Interviewer: An isoleucine sits in a loop just past a helix, against a cluster of the antibody's aromatic rings. It belongs to our target, a bacterial DUF3501 domain-containing protein.

The target sequence: MLERQDLLTLEEYAEKRSSIRQETIQVKKLREVHLGEHIRMIFENKQTVQYQVQEMLRIEKIFESSEIQDELDVYNALVPNGANLKATMMIEYSDVAERIVALTELIGVEKSIYFQVGNHEKAFPICNEDLERETDVKTSAVHFMRFEFTQEMIDDFIAGSTIKVGSTHPNYDYEMTLDTESQKVLSGDFTS

The starting antibody Fv: VH: QVQLVQSGAEVKKPGASVKVSCKAFGYNFTKRNIHWVRQAPGQGLEWVGWILTSTGYTRYAQKFQGRVTMTRDTSISTAYMELSRLRSDDTAVYYCARLDLENKKLAASWGQGTMVTVSS VL: DIQMTQSPSSVSASVGDRVTIACQASQYIDDYLNWYQQRPGKAPQLLIYAAKYLGSGVPSRFSGSGSGTDFTLTINSLQPEDFATYYCQQFGPYLWTFGGGTKLEIK

Here is the predicted structure of the unmutated complex.
């Protein structure tokens, strides 16, 4: 979890922003998983969430202690807890007409994404946990996902068992093997 | 040449049910949602709901929850809309519709409409 | 649900005129808005998708603009075949909502 002492002051952040941004971009590249041509997932960690918090504080000019803590409390929901992975999923189409059709065809695809660690059962995510009831008509190419893992799955994930990432959606039937570097990086989100 | 062909006009009594069919031609039926839209005489368009033809998953407008059921039969590329406990204000033309690409632009295909008349 | 409000409810105009029709969403919908034309006794036809893009086969005298909550349809140099009812429509993968319509009549 992010704590207040993890954050740079606005002045410190302004001085270091360019290097922090570049470093965060490199971290995100290693935490990015592409499933097919049109689904990209970025797996959040403490560092990527801290960057988001510090950008929010800068843009909104938030410097009061209680307001900063309010932002931390909100953004800590995106930080993995040691037994899960948390991702932002994006459905990406450069052509507007293709996007419109695809978003209607891919209804529920976010719930159909899975991890499979070795021969364990597929782990499907809990999606969009904080959606309000008044937003049921919104279209979204961005989804928030939480994958929960048993201790046995975590142990095998860390030990280098084959990891499959895929979708069971009839209109997006893809599966890929997570590369070894990405597996090692994502293993860092678990506590053993 | 995408085509949606609907069943013929129906006359019903209040309290009855109606089931309208929409047969699809010229595309892969399971690749696109089917929407149902109605229009009462002299009135505007009203969305009823949609069905994902690949899975059978549905969403209905709140006004129709509990009275409408949408289904499909993928073996004959046909979607259905059933509306129960009919009342006189359900009198309308019922359309099925689908969005797809034509020449890299969005296009809508509509059925010819099915007039449902509810009268005592 | 999202409410879509069109104005005016009707407009009279002459061939060659320029007409604008407004549509307002009750909440932010980005550019997820289509425009349809419906001639009497016919099914609707898609005119504009994603607020500003012409649908397949739609003449260039039609244009759309707006984002967020406020949208307009513009018809330049009205033709006789343009006398119809026009609907805006919020769309998404989960739910559609139509505006009440604007009837365009010959003066």
């Amino acid at each position: 979890m992010l704590e207040r002492q993890d954050l740079l002051t606005l002045e410190e952040y302004a001085e270091k922003r360019s290097s922090i941004r570049q470093e965060t971009i490199q971290v995100k590249k290693l935490r990015e998983v592409h499933l097919g041509e049109h689904i990209r997932m970025i797996f959040e960690n403490k560092q990527t969430v801290q960057y988001q918090v510090q950008e929010m504080l800068r843009i909104e000019k938030i410097f009061e202690s209680s307001e900063i803590q309010d932002e931390l409390d909100v953004y800590n929901a995106l930080v993995p807890n040691g037994a899960n992975l948390k991702a932002t999923m994006m459905i990406e189409y450069s052509d507007v007409a293709e996007r419109i059709v695809a978003l209607t065809e891919l209804i529920g695809v976010e719930k159909s994404i899975y991890f499979q660690v070795g021969n364990h059962e597929k782990a499907f995510p809990i999606c969009n946990e904080d959606l309000e009831r008044e937003t049921d008509v919104k279209t979204s190419a961005v989804h928030f996902m939480r994958f929960e893992f048993t201790q046995e799955m975590i142990d095998d994930f860390i030990a280098g068992s084959t990891i499959k990432v895929g979708s069971t959606h009839p209109n997006y039937d893809y599966e890929m093997t997570l590369d070894t570097e990405s597996q090692k990086v994502l293993s860092g989100d678990f506590t053993s | 040449q995408v085509q949606l062909v609907q069943s013929g006009a129906e006359v019903k009594k209040p309290g009855a049910s109606v089931k309208v069919s929409c047969k699809a031609f010229g595309y892969n039926f399971t690749k696109r949602n089917i929407h149902w839209v109605r229009q009462a005489p002299g009135q505007g368009l009203e969305w009823v709901g949609w069905i994902l033809t690949s899975t059978g998953y549905t969403r209905y407008a709140q006004k129709f929850q509990g009275r409408v059921t949408m289904t499909r039969d993928t073996s004959i590329s046909t979607a259905y809309m059933e509306l129960s406990r009919l009342r006189s204000d359900d009198t309308a033309v019922y359309y099925c519709a689908r969005l797809d690409l034509e020449n890299k632009k969005l296009a809508a295909s509509w059925g010819q409409g099915t007039m449902v008349t509810v009268s005592s | 649900d999202i409410q879509m409000t069109q104005s005016p409810s009707s407009v009279s105009a002459s061939v060659g005129d320029r007409v604008t029709i407004a549509c307002q969403a009750s909440q932010y919908i980005d550019d997820y808005l289509n425009w349809y034309q419906q001639r009497p006794g016919k099914a609707p036809q898609l005119l504009i998708y994603a607020a500003k893009y012409l649908g397949s086969g739609v003449p260039s005298r039609f244009s759309g603009s707006g984002s967020g909550t406020d949208f307009t349809l513009t018809i330049n140099s009205l033709q006789p075949e343009d006398f119809a009812t026009y609907y805006c429509q919020q769309f998404g993968p989960y739910l559609w909502t139509f505006g009440g319509g604007t009837k365009l009549e010959i003066k």

How should we read this complex?

Designer: Every structure and binding effect here is predicted by computation, and none is measured. That isoleucine is Ile107. Target residues have no prefix, while H: and L: mark the antibody's heavy and light chains, each numbered sequentially. Every candidate is compared with the template, the best design so far.

Interviewer: Start with asparagine in place of L:Tyr49, a framework residue resting on Val96, Ala97 and Ile100.

Designer: Predicted binding is much weaker, and no reliable pose emerges. A small polar amide probably cannot cover that hydrophobic stretch of helix as the ring does.

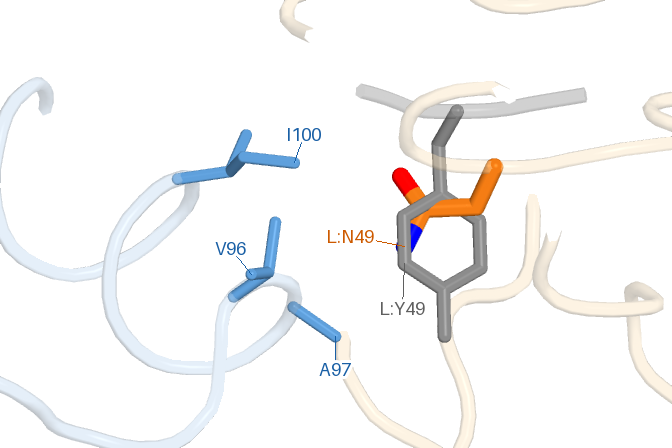
Asparagine (orange) in place of L:Tyr49 (gray), with target residues Val96, Ala97 and Ile100 in blue. In every panel, a dashed line is a polar contact in that particular model; the discussion ignores those that don't recur across predictions.

Interviewer: What about tyrosine in place of L:Phe91, which meets Ile100 from CDR-L3?

Designer: Predicted binding is about the same, so the template stays. The ring still meets Ile100, suggesting room for the hydroxyl. L:Pro93 gains contact with Thr104, while H:Asn33 loses its hydrogen bond to that residue's backbone.

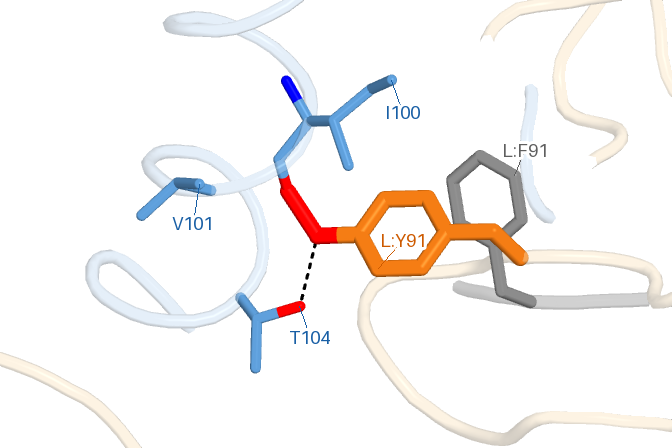
Tyrosine in place of L:Phe91, with target Ile100, Val101 and Thr104.

Interviewer: And proline in place of L:Tyr49, over Val96, Ala97 and Ile100?

Designer: It underperforms badly in silico, with no dependable pose. Proline may distort the backbone, but the missing ring would explain both results at this position.

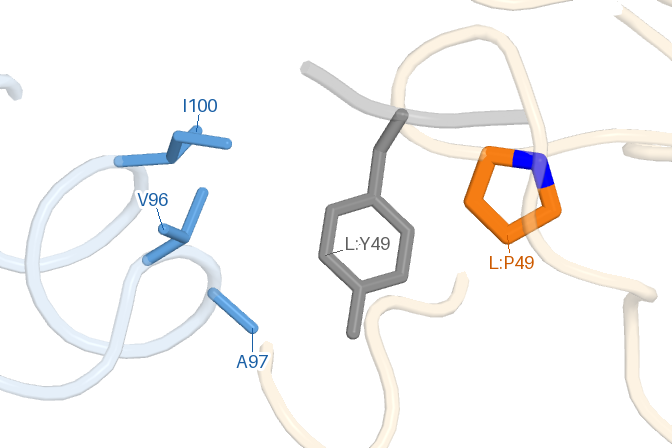
Proline in place of L:Tyr49, with target Val96, Ala97 and Ile100.

Interviewer: Next come glutamate in place of H:Tyr57, tyrosine in place of L:Phe91 and asparagine in place of L:Pro93. The old rings contact Ile107 and Ile100 respectively, and the proline grazes Leu103, Thr104, Ile107 and Lys138.

Designer: The combination is computed to be unfavorable. Its pose is too uncertain for contacts to explain why.

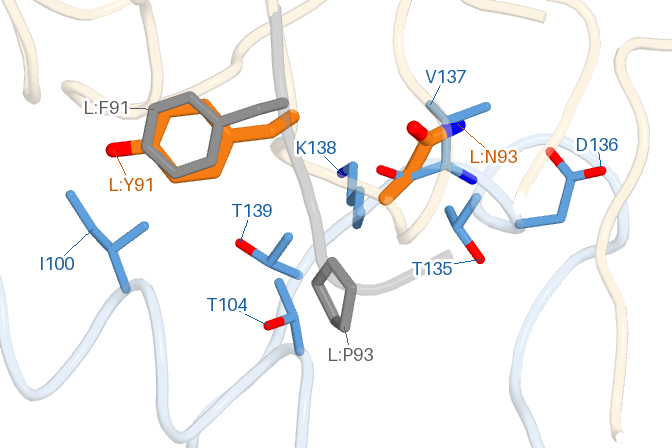
Asparagine in place of L:Pro93 and tyrosine in place of L:Phe91, overlaid on the template's pose, with target Ile100, Thr104 and Thr135 through Thr139.

Interviewer: Take leucine in place of H:Asn33, which touches Thr104 and hydrogen-bonds to its backbone, with glutamate in place of H:Tyr57, which lies against Ile107.

Designer: This candidate outperforms in silico and becomes the template. The leucine reaches both Thr104 and Ile107, while the glutamate only brushes Ile107 and Gly108. Nonpolar packing may outweigh the lost hydrogen bond, though neither edit is isolated.

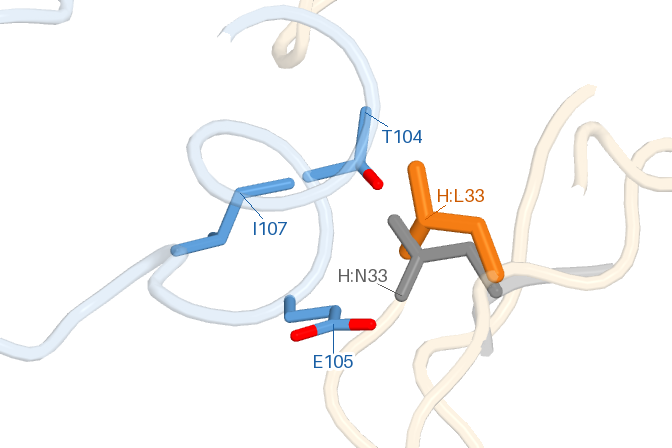
Leucine in place of H:Asn33, with target Thr104, Glu105 and Ile107.

Interviewer: Now glycine in place of H:Asn28, asparagine in place of L:Pro93 and phenylalanine in place of L:Tyr94. H:Asn28 has no lasting contact, the proline now meets Thr104, Ile107 and Ser140, and the tyrosine meets Ser140.

Designer: Predicted binding is stronger, and all three carry forward. L:Asn93 hydrogen-bonds to the backbone of Glu134 and Asp136, and L:Phe94 covers Leu103, Thr104, Ile107 and Ser140. H:Gly28 stays clear. CDR-L3 plausibly gains by matching an amide to loop backbone and a nonpolar ring to hydrophobic surface, but the credit belongs to the set.

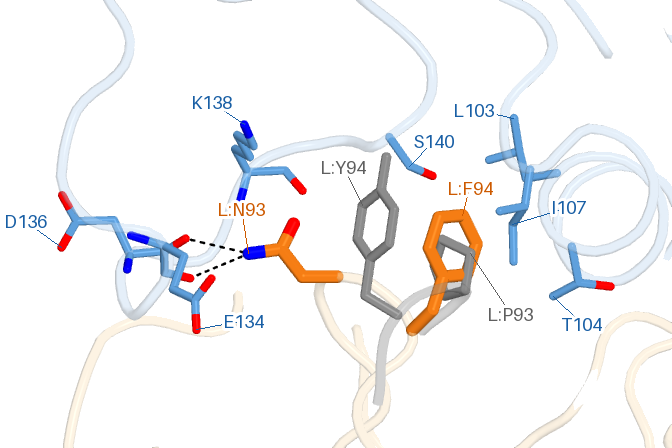
Phenylalanine in place of L:Tyr94 and asparagine in place of L:Pro93, with target Leu103, Thr104, Ile107, Glu134, Asp136 and Ser140.

Interviewer: How does phenylalanine fare in place of H:Asp100, which skims Val101 from CDR-H3?

Designer: It is computed to be unfavorable. The ring also only skims Val101. H:Arg32 loses Val101, and H:Lys31 trades Glu105 for Asn171, so the bulk may disturb neighbors without adding packing.

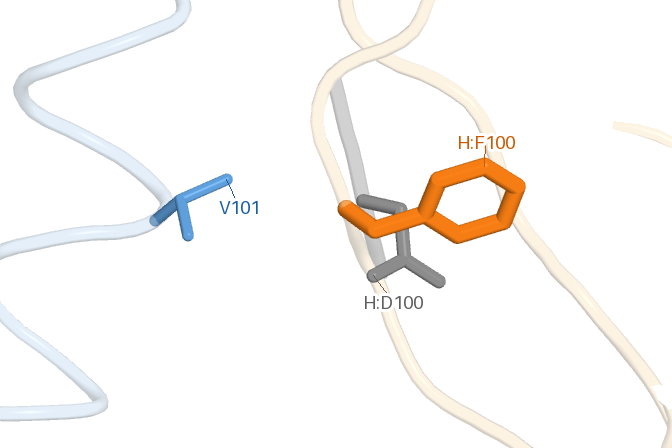
Phenylalanine in place of H:Asp100, with target Val101.

Interviewer: Consider phenylalanine in place of L:Tyr28, tyrosine in place of L:Phe91 and alanine in place of L:Phe94. The first position grazes Val137, the second meets Ile100, and the third covers Leu103, Thr104, Ile107 and Ser140.

Designer: Predicted binding is far weaker. The pose shifts, leaving L:Phe28 on Arg21, L:Tyr91 near Ile59, and L:Ala94 near Ile59 and Lys61. CDR-H1 loses contacts with Val101 and Glu105. Removing the L:Phe94 ring is a likely cause, though not tested alone.

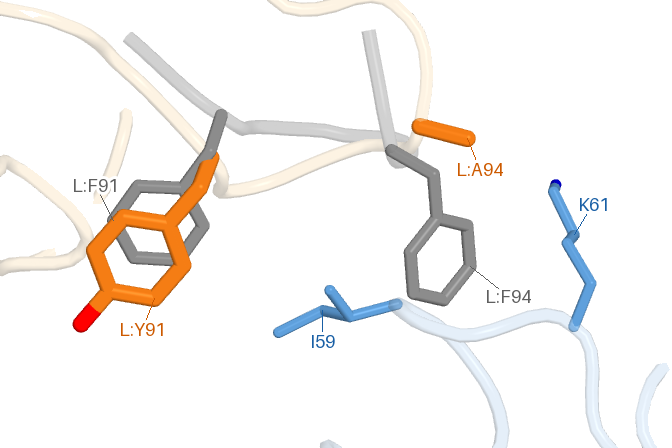
Alanine in place of L:Phe94 and tyrosine in place of L:Phe91, with the template overlaid on the new pose beside target Ile59 and Lys61.

Interviewer: What of asparagine in place of H:Leu52, lightly touching Thr104, Glu105, Ile107, His169 and Asn171?

Designer: It underperforms in silico. The asparagine holds no stable contact, H:Ser54 loses Pro170 and Asn171, and H:Lys31 loses Glu105, although L:Asp31 gains a salt bridge to Arg99. The leucine may help seat the surrounding loops.

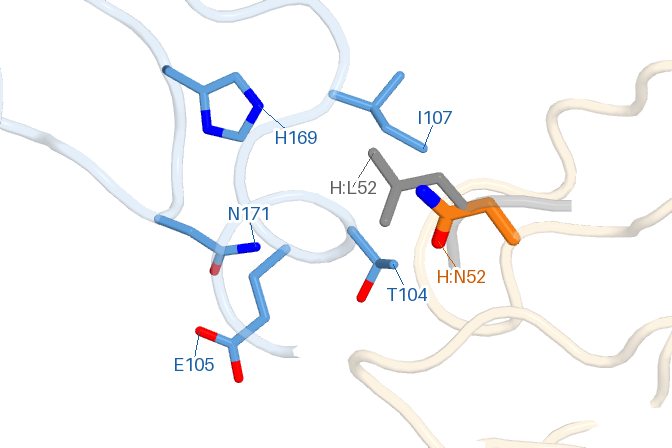
Asparagine in place of H:Leu52, with target Thr104, Glu105, Ile107, His169 and Asn171.

Interviewer: Also in CDR-H2, alanine in place of H:Ser54, which rests on Pro170 and hydrogen-bonds to Asn171?

Designer: That edit is computed to be favorable and joins the template. Alanine only grazes those residues, but H:Lys31 now contacts Asn171 and hydrogen-bonds to it through its own backbone, while H:Leu52 settles against Glu105. Removing the hydroxyl seems to free Asn171 for another partner.

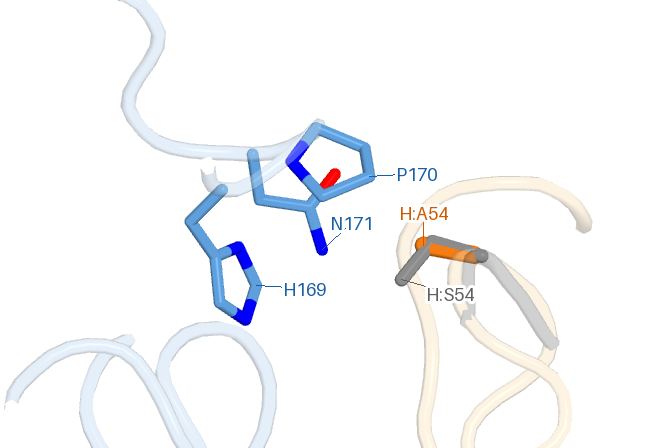
Alanine in place of H:Ser54, with target His169, Pro170 and Asn171.

Interviewer: Next is proline in place of H:Leu99, which brushes Ile100 and Val101, with aspartate in place of L:Lys52, which has no regular target contact.

Designer: The pair underperforms severely in silico. The pose moves, and neither new residue engages the target. A constrained CDR-H3 or the charge reversal could be responsible.

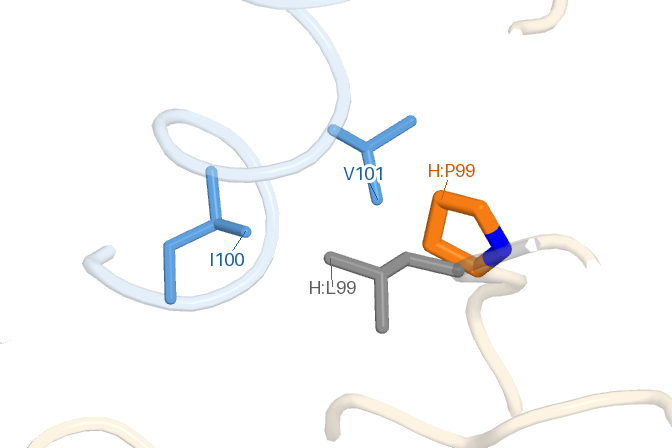
Proline in place of H:Leu99, with target Ile100 and Val101.

Interviewer: And glycine in place of L:Asp31, currently without a firm contact, plus proline in place of L:Asn93, which hydrogen-bonds to the Asp136 backbone?

Designer: Predicted binding is weaker. Proline meets Val137 but cannot donate that hydrogen bond, and L:Phe94 loses Leu103 and Thr104. This suggests the asparagine helps position the loop, though the glycine may contribute to the loss.

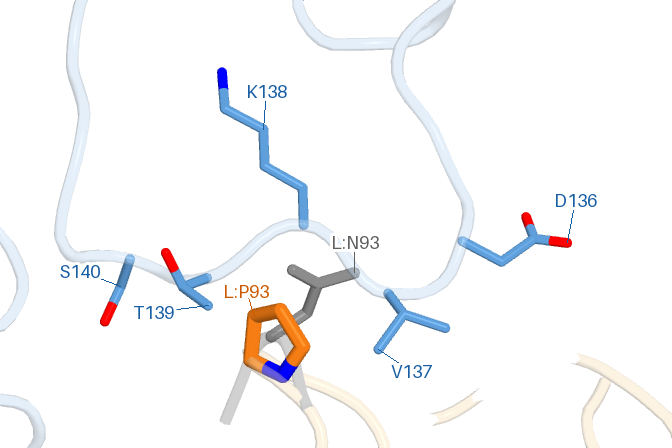
Proline in place of L:Asn93, with target Asp136 through Ser140.

Interviewer: Now proline in place of H:Thr53, proline in place of H:Leu99 and glutamate in place of H:Asp100. The threonine has no stable contact, the leucine skims Ile100 and Val101, and the aspartate skims Val101.

Designer: The candidate roughly ties in silico and is not adopted. Of the new residues, only H:Pro99 grazes the target, at Val101, while H:Arg32 gains packing against Glu105. That proline appears tolerable in this company.

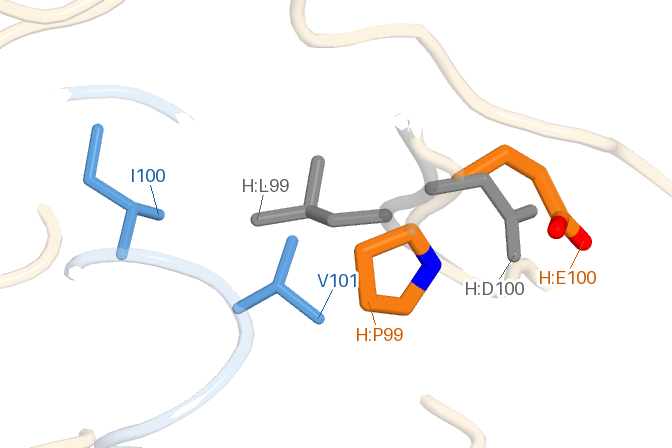
Proline in place of H:Leu99 and glutamate in place of H:Asp100, with target Ile100 and Val101.

Interviewer: What about alanine in place of L:Tyr28, just reaching Val137?

Designer: It is computed to be about neutral, so the tyrosine stays. Alanine makes a similarly faint contact, suggesting this ring contributes little.

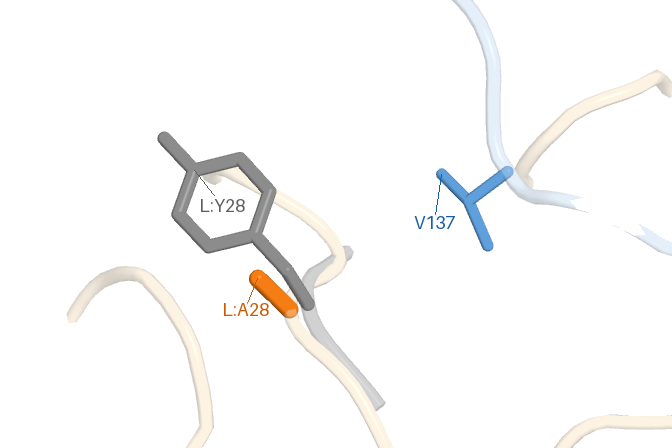
Alanine in place of L:Tyr28, with target Val137.

Interviewer: Take glutamine in place of H:Leu33, which lies against Thr104 and Ile107, with proline in place of H:Leu99, near Ile100 and Val101.

Designer: Together they are computed to be strongly unfavorable. Glutamine keeps Thr104 but loses Ile107, and the proline holds no contact, although H:Arg32 gains packing against Glu105. Losing hydrophobic cover on Ile107 may matter, but the proline's share is unknown.

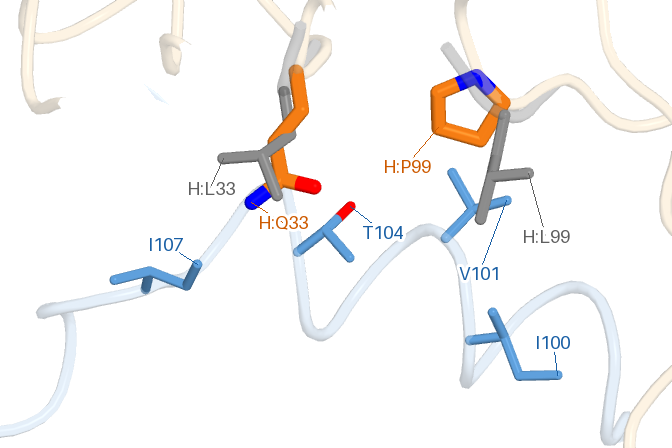
Glutamine in place of H:Leu33 and proline in place of H:Leu99, with target Ile100, Val101, Thr104 and Ile107.

Interviewer: And leucine in place of L:Gly92, which makes no lasting contact?

Designer: Predicted binding hardly changes, and the template stands. The leucine does not engage the target either, which probably explains it.

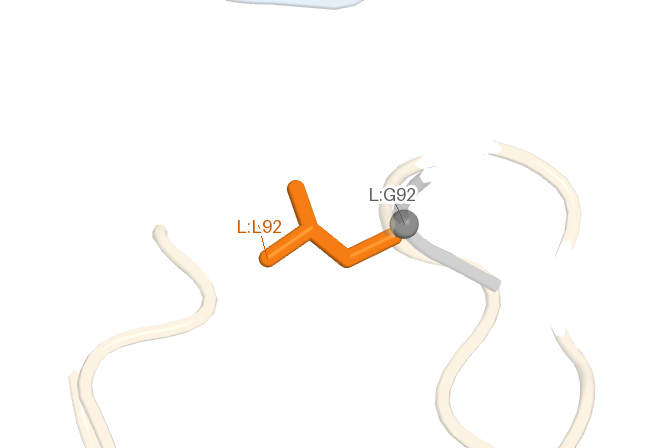
Leucine in place of L:Gly92, with no target residue close enough to draw.

Interviewer: How about serine in place of H:Ala54, which brushes Pro170 and Asn171, with glutamate in place of L:Tyr32, which brushes Val137?

Designer: This candidate underperforms in silico. Serine regains its hydrogen bond to Asn171, while H:Lys31 loses its own and H:Leu52 leaves Glu105. That mirrors the earlier alanine result, although the glutamate, just reaching Ser140, may also cost something.

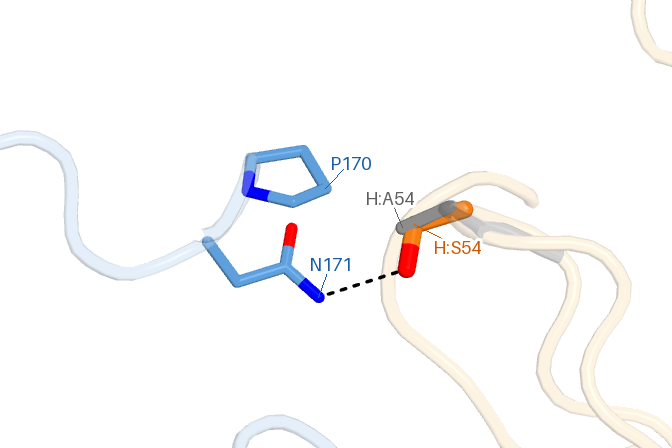
Serine in place of H:Ala54, with target Pro170 and Asn171.

Interviewer: Which design is best overall?

Designer: The template that gains H:Ala54: VH: QVQLVQSGAEVKKPGASVKVSCKAFGYGFTKRLIHWVRQAPGQGLEWVGWILTATGETRYAQKFQGRVTMTRDTSISTAYMELSRLRSDDTAVYYCARLDLENKKLAASWGQGTMVTVSS VL: DIQMTQSPSSVSASVGDRVTIACQASQYIDDYLNWYQQRPGKAPQLLIYAAKYLGSGVPSRFSGSGSGTDFTLTINSLQPEDFATYYCQQFGNFLWTFGGGTKLEIK

It also carries H:Gly28, H:Leu33, H:Glu57, L:Asn93 and L:Phe94. Its predicted binding is far stronger than the starting design's, with moderate confidence in the modelled interface.

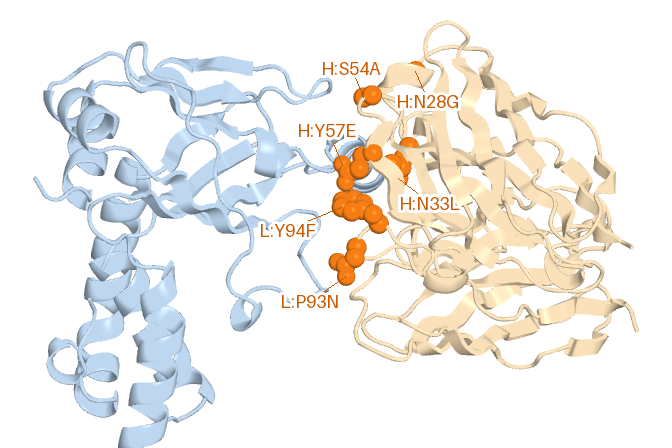
The final complex, with the target pale blue, the binder pale orange and side chains that differ from the start as orange spheres.

Interviewer: So what does this target want from a binder?

Designer: The predictions favor hydrophobic cover from Val96 to Ile107. That means an aromatic L:Tyr49 over Val96 and Ala97, and a ring at L:Phe91 against Ile100, where tyrosine also serves. Grouped edits point to nonpolar H:Leu33 and L:Phe94 around Thr104 and Ile107. H:Trp50, H:Leu101, H:Leu106 and L:Tyr53 complete the cover, though no edit tests them.

At the edges, the favored design has the L:Asn93 amide bonded to the Asp136 backbone, H:Arg32 in a salt bridge with Glu105, and H:Leu52 alongside. Small, nonpolar H:Ala54 appears to leave Asn171 to the H:Lys31 backbone.

The predictions argue against asparagine or proline at L:Tyr49, asparagine at H:Leu52 and a bulky ring at H:Asp100. Less directly, they discourage removing the L:Phe94 ring, giving up the L:Asn93 amide or making H:Leu33 polar.